# Substitutions in a nanobody against a YlxR protein

The target is a YlxR domain-containing protein from Prochlorococcus.

Target sequence: MIQQRPVLRICISCRKTYDRKNLLKITKDHKQGIMFHKGMGRSAYICKSNKCYSDSKIKKKLQKALKTFLEPQFIEIFEKEITSYNDYPIEGI

Starting nanobody, numbered sequentially along the chain: QVQLQESGGGLVQAGGSLRLSCAVSGITISHYLFYWYRQAPGKQRELVAIIGTAGVTAYADSAKGRFTISRDNTKNTVYLQMDNLKPEDTAVYYCNANNRYGDYWGQGTQVTVSS

Computed backbone of the complex, before any changes:
């Protein structure tokens, strides 16, 4: 019998642990720059909780977690993606 | 099956323009972020542009002011308008789509800018 273990990560806002697939991921990829949901390098995660995505300190927490300055254009994408509430379809249309 | 098909590449003189298209089948693009990457021979693949699900865009420094990413959800297609092209823009350009559940790549289209 083989069980898959979930990959667990901490939400940077509430500091609670979640399955990574249920979190928004942003990465500073050392070669390719800022990426969402993918990439290798320093990453930060945020859960879909209303309290967490309205966190007024989210920009500061992201920059600290990624150890990099984030240009405003990337912060804007991040903010729109976490506020969408979209639990994207797993497959198909 | 999900398929991303790039088109619109080719040979162009420096200062010219090209419009790349990424036609998508097998998924509806509205729930995906889209990226354009490029890779020149012997170099690392690098980000060119991002467009989020809400239409907000971001660009690499090398593309700012010259390139425009856009999406048309009704045509299930993403575009990269490239203006004022330079020889250093010569590369294979790749379309990439992802969200938390999927990550899909096209096979690329060659862009060659002659001086």
């Amino acid at each position: 019998m083989i069980q898959q273990r979930p990959v667990l990560r901490i939400c940077i806002s509430c500091r609670k642990t979640y399955d990574r697939k249920n979190l928004l991921k942003i990465t500073k990829d050392h070669k390719q720059g800022i990426m969402f949901h993918k990439g290798m390098g320093r990453s930060a995660y945020i859960c879909k909780s209303n309290k967490c995505y309205s966190d007024s300190k989210i920009k500061k927490k992201l920059q600290k977690a990624l150890k990099t300055f984030l240009e405003p254009q990337f912060i804007e994408i991040f903010e729109k993606e976490i506020t969408s509430y979209n639990d994207y379809p797993i497959e198909g249309i | 099956q999900v398929q991303l098909q790039e088109s619109g590449g080719g040979l162009v003189q420096a200062g010219g323009s090209l419009r790349l298209s990424c036609a998508v089948s097998g998924i509806t693009i509205s729930h995906y972020l889209f990226y354009w990457y490029r890779q020149a021979p012997g170099k690392q693949r690098e980000l060119v542009a991002i467009i989020g699900t809400a239409g907000v865009t971001a660009y690499a420094d090398s593309a700012k002011g010259r390139f425009t990413i856009s999406r048309d959800n009704t045509k299930n297609t993403v575009y990269l308008q490239m203006d004022n092209l330079k020889p250093e823009d010569t590369a294979v350009y790749y379309c990439n789509a992802n969200n938390r559940y999927g990550d899909y790549w096209g096979q690329g289209t060659q862009v060659t800018v002659s001086s």

All structures and binding outcomes here are computational estimates, and none has been measured.

## 1. Positions 58 and 100

Binder Ala58 touches target Gln73 and Phe74, while binder Arg100 lies near the like-charged target Lys48. With tyrosine in place of Ala58 and glycine in place of Arg100, is binding tighter or looser?

Prediction: Looser, so the starting design remains the parent sequence, the best so far. Tyr58 loses target Gln73, binder Ile50 loses target Phe74, and binder Asn98 loses its hydrogen bond to the target backbone. Tyrosine may crowd its neighbours, though glycine could also loosen CDR3.

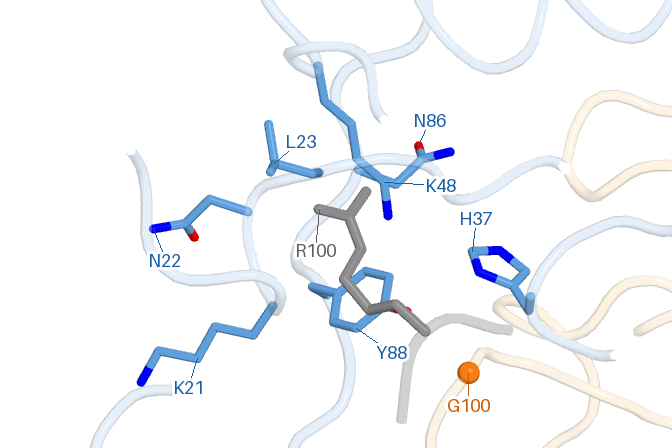
Glycine (orange) in place of Arg100 (gray), with target residues including His37 and Lys48 in blue. The close-ups each come from a single predicted structure, whose polar contacts are dashed; the text counts only contacts that most of the models share.

## 2. Position 35

Binder Tyr35, in CDR1, hydrogen-bonds to the backbone of target Phe36 and rests against target Lys38. Does arginine in place of Tyr35 make the association less stable?

Prediction: Yes, and the parent sequence stays. No reliable binding arrangement emerges, but a positive charge probably sits poorly beside that lysine.

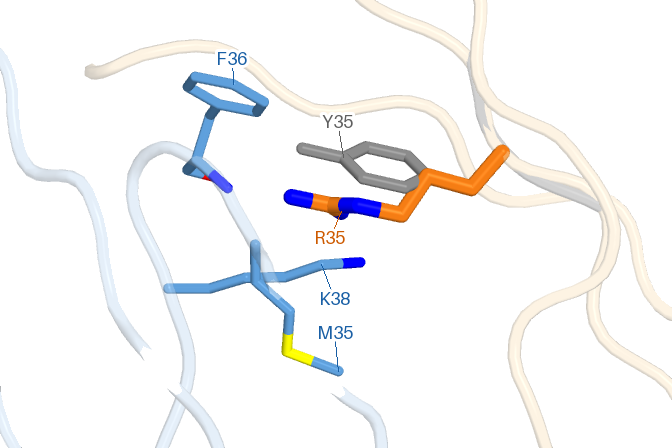
Arginine in place of Tyr35, overlaid on the parent's pose beside target Met35, Phe36 and Lys38.

## 3. Position 35

Does valine in place of Tyr35, the binder's link to target Phe36 and Lys38, damage the interface?

Prediction: Yes, binding likely suffers greatly, and tyrosine stays. The modelled complex is uncertain, but valine has no hydroxyl to offer the backbone and presumably leaves a gap.

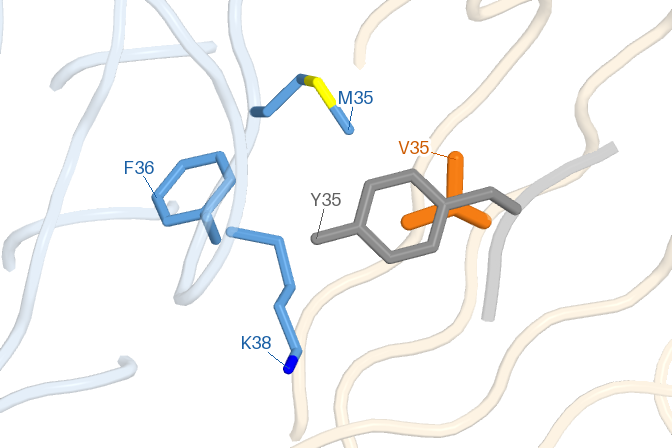
Valine in place of Tyr35, with target Met35, Phe36 and Lys38.

## 4. Positions 35 and 99

Binder Tyr35 meets target Phe36 and Lys38, and binder Asn99 touches target Tyr88. Is a variant with tryptophan in place of Tyr35 and glutamine in place of Asn99 a tighter or a looser binder?

Prediction: Far looser, and both are dropped. No dependable pose is found. An aromatic ring alone may not replace tyrosine, although the glutamine could share the blame.

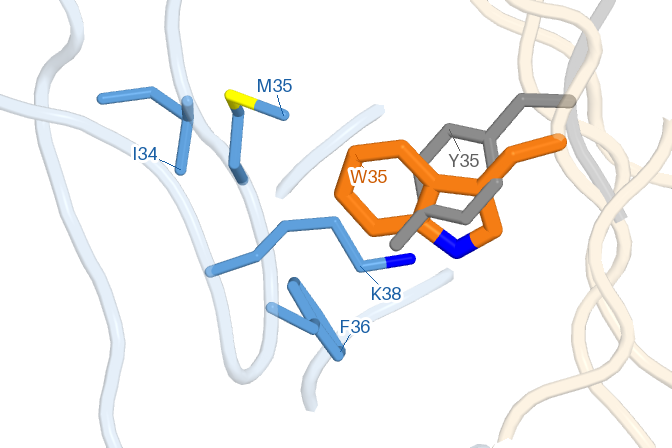
Tryptophan in place of Tyr35, with target Ile34, Met35, Phe36 and Lys38.

## 5. Positions 27 and 35

Binder Ile27 grazes target Gly92, while binder Tyr35 engages target Phe36 and Lys38. Do leucine in place of Ile27 and threonine in place of Tyr35 destabilize the association?

Prediction: Yes, and neither is kept. Leu27 reaches target Glu91, but Thr35 makes no lasting contact and binder Tyr37 loses target Met35. Threonine seems too short to deliver its hydroxyl to the backbone.

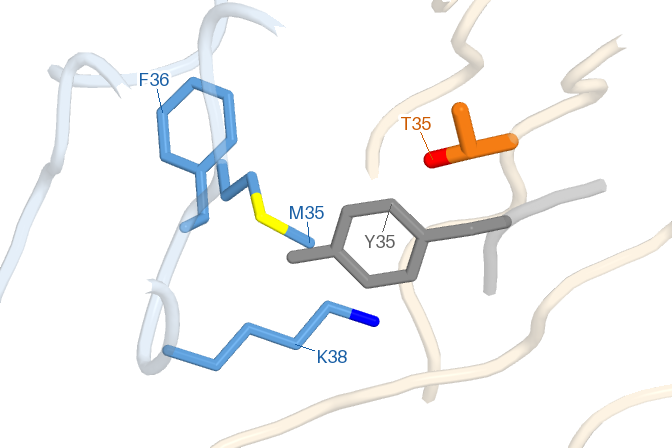
Threonine in place of Tyr35, with target Met35, Phe36 and Lys38.

## 6. Positions 31 and 100

Binder His31 touches target Tyr88 and Pro89, and binder Arg100 sits near target Lys48. Do isoleucine in place of His31 and methionine in place of Arg100 damage the interface?

Prediction: No, binding likely holds at about the same level, and the parent sequence stays. Ile31 keeps only target Tyr88, while Met100 meets target His37, Tyr85 and Tyr88. Trading like charges for packing brings no evident net gain here.

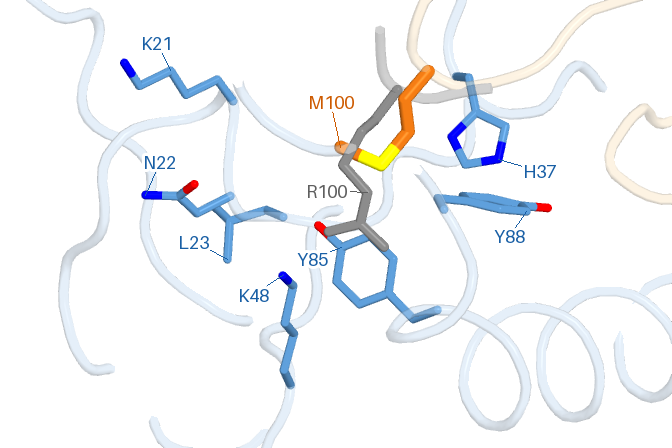
Methionine in place of Arg100, near target His37, Lys48, Tyr85 and Tyr88.

## 7. Positions 56 and 103

Binder Val56, in CDR2, lies against Glu76 and Ile77 on a target helix, and binder Asp103 brushes target Lys38. With glutamine in place of Val56 and lysine in place of Asp103, is binding tighter or looser?

Prediction: Far looser, and both are discarded. The binder cannot be placed reliably. Glutamine may fit the helix poorly, or the new lysine may repel target Lys38.

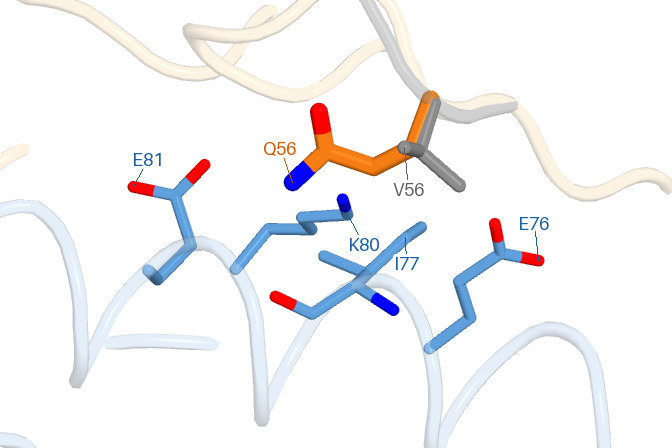
Glutamine in place of Val56, overlaid on the parent's pose beside target Glu76, Ile77, Lys80 and Glu81.

## 8. Position 54

Binder Ala54, in CDR2, only skims target Lys80 and Glu81. Does glutamine in place of Ala54 make the association less stable?

Prediction: No, it becomes more stable, and this variant is the new parent sequence. Gln54 settles against target Lys80, although binder Tyr101 loses target Tyr88. The longer polar side chain probably covers helix surface that alanine hardly reaches.

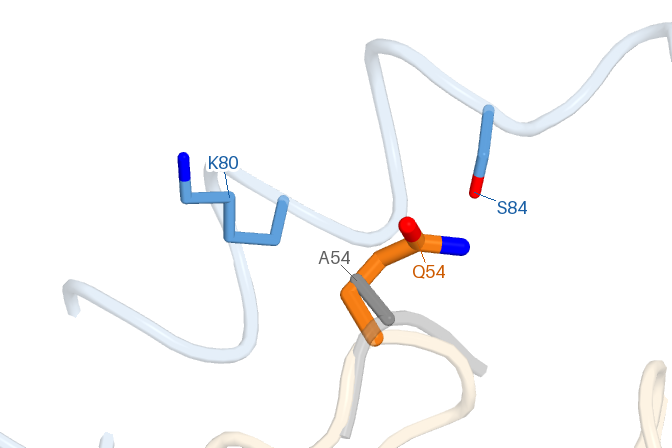
Glutamine in place of Ala54, with target Lys80 and Ser84.

## 9. Positions 56 and 104

Binder Val56 now touches target Glu76, Ile77 and Lys80, while binder Tyr104 has no consistent partner. Do alanine in place of Val56 and tryptophan in place of Tyr104 damage the interface?

Prediction: No, they likely benefit binding, and both join the parent sequence. Ala56 keeps target Glu76 and Ile77, and Trp104 makes no lasting contact. A smaller residue may seat CDR2 more comfortably, but its effect is not isolated.

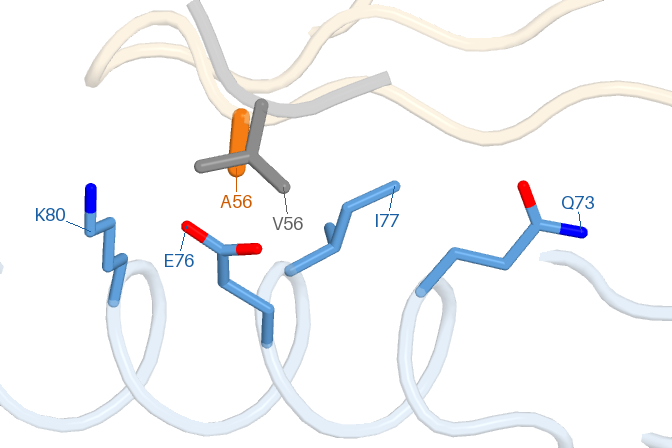
Alanine in place of Val56, with target Gln73, Glu76, Ile77 and Lys80.

## 10. Positions 31 and 56

Binder His31 now lacks a steady contact, and binder Ala56 touches target Glu76 and Ile77. With arginine in place of His31 and valine in place of Ala56, is binding tighter or looser?

Prediction: Looser, so the parent sequence stands. Arg31 reaches target Tyr88 and Val56 regains target Lys80. These added contacts do not explain the decline, though the result fits a preference for alanine at position 56.

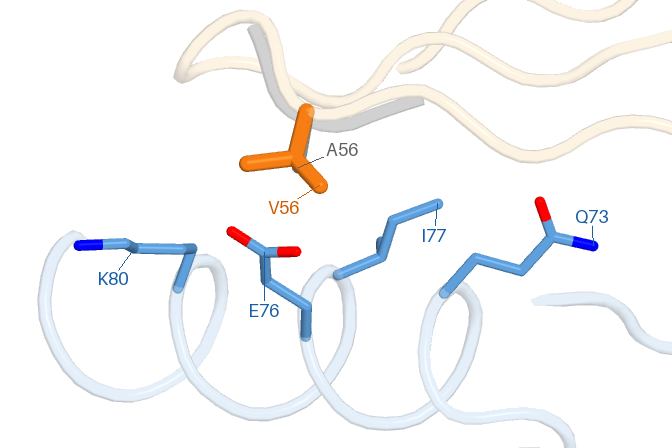
Valine in place of Ala56, with target Gln73, Glu76, Ile77 and Lys80.

## 11. Position 98

Binder Asn98, in CDR3, hydrogen-bonds to the backbone of target Phe36 and touches target Lys38. Does aspartate in place of Asn98 make the association less stable?

Prediction: Yes, and it is not kept. Asp98 forms a salt bridge with target Lys38, but the backbone bond disappears and binder Asp103 loses its own bridge to that lysine. Aspartate's side chain cannot donate a hydrogen bond, which probably matters more here than charge.

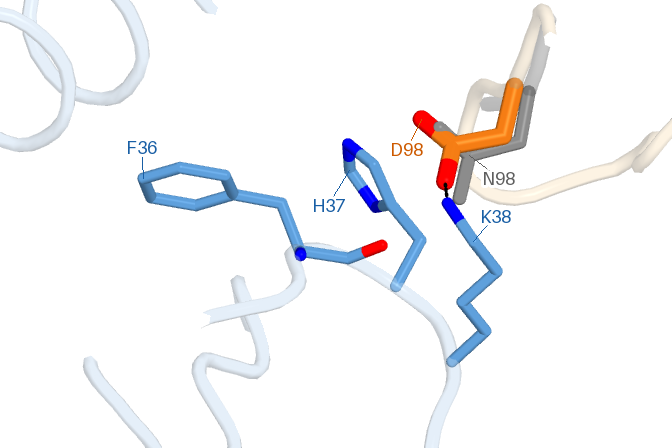
Aspartate in place of Asn98, with target Phe36, His37 and Lys38.

## 12. Positions 26 and 31

Binder Gly26 grazes target Glu91 and Ile93, and binder His31 has no regular partner. Does tyrosine in place of both Gly26 and His31 damage the interface?

Prediction: No, binding is likely about the same, and the parent sequence stays. Tyr31 lies against target Tyr88 and Pro89, while Tyr26 finds no lasting contact. This end of the target seems to contribute little.

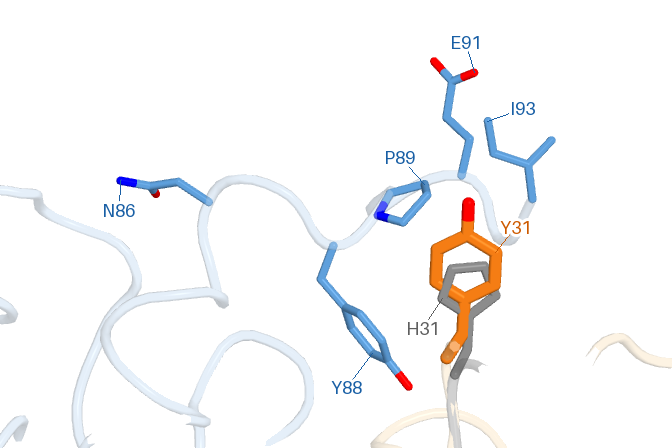
Tyrosine in place of His31, near target Tyr88, Pro89 and Glu91.

## 13. Positions 27 and 58

Binder Ile27 brushes target Glu91, and binder Ala58 meets target Gln73 and Phe74. With tryptophan in place of Ile27 and tyrosine in place of Ala58, is binding tighter or looser?

Prediction: Looser, and neither is retained. Trp27 has no steady partner. Tyr58 keeps alanine's contacts, but binder Ile50 loses target Phe74, as in variant 1, again suggesting crowding.

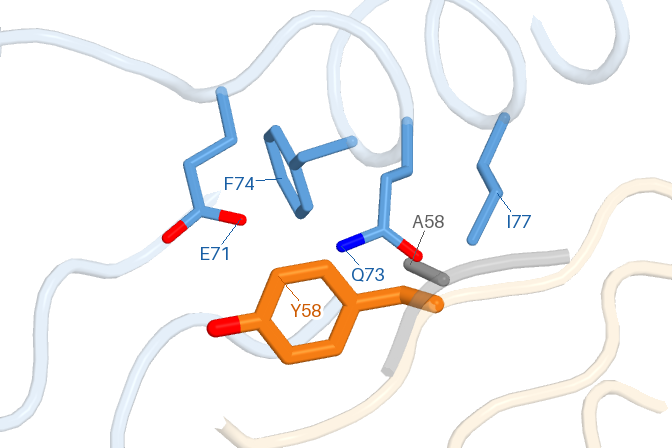
Tyrosine in place of Ala58, with target Glu71, Gln73, Phe74 and Ile77.

## 14. Positions 27 and 98

Binder Ile27 skims target Glu91, while binder Asn98 engages the target's Phe36 backbone and Lys38. Do alanine in place of Ile27 and serine in place of Asn98 destabilize the association?

Prediction: No, it becomes more stable, and both enter the parent sequence. Ser98 preserves asparagine's contacts, and Ala27 makes no lasting one. Target Lys38 gains a hydrogen bond with binder Tyr37, while its salt bridge to binder Asp103 gives way to packing. A compact donor may give the lysine room, though either substitution could be responsible.

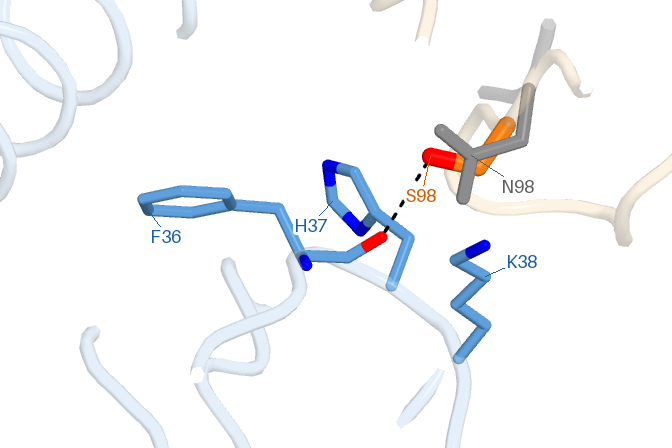
Serine in place of Asn98, with target Phe36, His37 and Lys38.

## 15. Positions 33 and 52

Binder Leu33 touches target Phe36 and Glu81, and binder Gly52 grazes that glutamate. Do phenylalanine in place of Leu33 and tyrosine in place of Gly52 damage the interface?

Prediction: Yes, binding likely suffers greatly, and both are dropped. Phe33 keeps leucine's partners, and Tyr52 reaches target Phe36 and Ile77. However, binder Tyr35 loses its bond to the target backbone, and binder Ile50 loses target Phe74 and Ile77. The added bulk probably wedges the core apart.

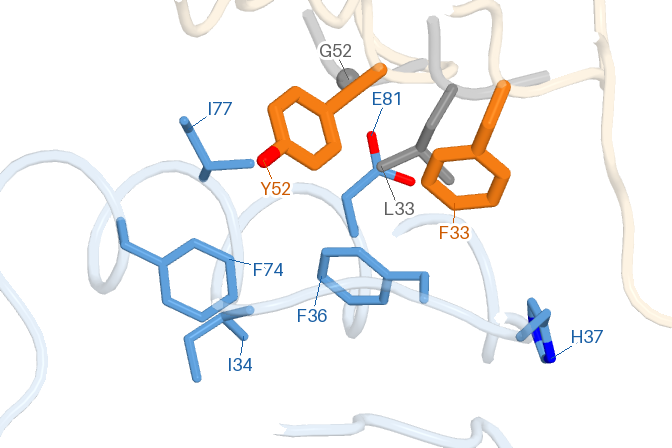
Phenylalanine in place of Leu33 and tyrosine in place of Gly52, near target Phe36, Phe74, Ile77 and Glu81.

## 16. Positions 56 and 99

Binder Ala56 rests against target Glu76 and Ile77, and binder Asn99 now brushes target His37. With tryptophan in place of Ala56 and leucine in place of Asn99, is binding tighter or looser?

Prediction: Far looser, so the parent sequence stays. No trustworthy pose emerges. Tryptophan is probably too large beside the helix, although leucine may contribute.

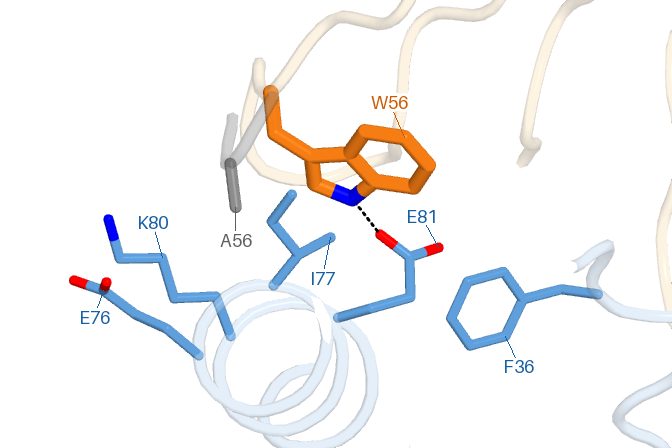
Tryptophan in place of Ala56, near target Glu76, Ile77 and Lys80.

## What does this target want from a binder?

The best design is variant 14, predicted to bind far better than the start. It carries Ala27, Gln54, Ala56, Ser98 and Trp104.

Final sequence: QVQLQESGGGLVQAGGSLRLSCAVSGATISHYLFYWYRQAPGKQRELVAIIGTQGATAYADSAKGRFTISRDNTKNTVYLQMDNLKPEDTAVYYCNASNRYGDWWGQGTQVTVSS

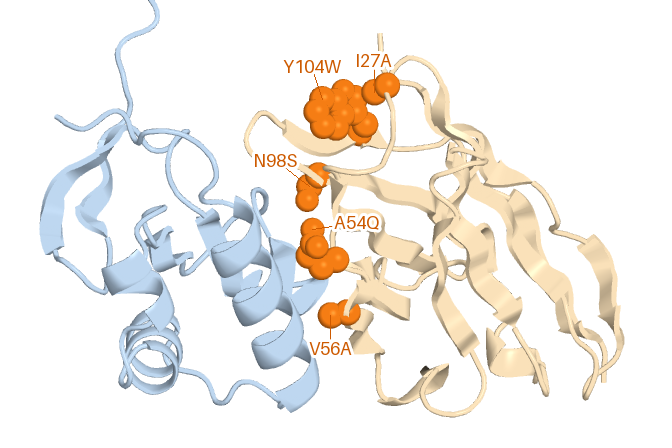
The final complex, with the target pale blue, the binder pale orange and the substituted side chains as orange spheres.

Along the target strand, the predictions favor hydrogen-bond donors facing the Phe36 backbone: tyrosine at binder position 35, and serine or asparagine at 98. Binder Tyr37 and Asn96 add hydrogen bonds to target Lys38.

Against the target helix, they favor moderate hydrophobic side chains at binder Leu33 and Ile50, with small ones at 56 and 58. Polar contacts surround these: binder Thr53, Gln54 and Lys64 meet target Glu81, Lys80 and Glu71, respectively. Of the retained substitutions, only Gln54 shows a predicted gain in isolation.

The predictions argue against replacing binder Tyr35 or putting aspartate at 98. Paired substitutions also caution against large aromatic residues at 33, 52, 56 and 58, and extra contacts around target Tyr88 bring no evident benefit.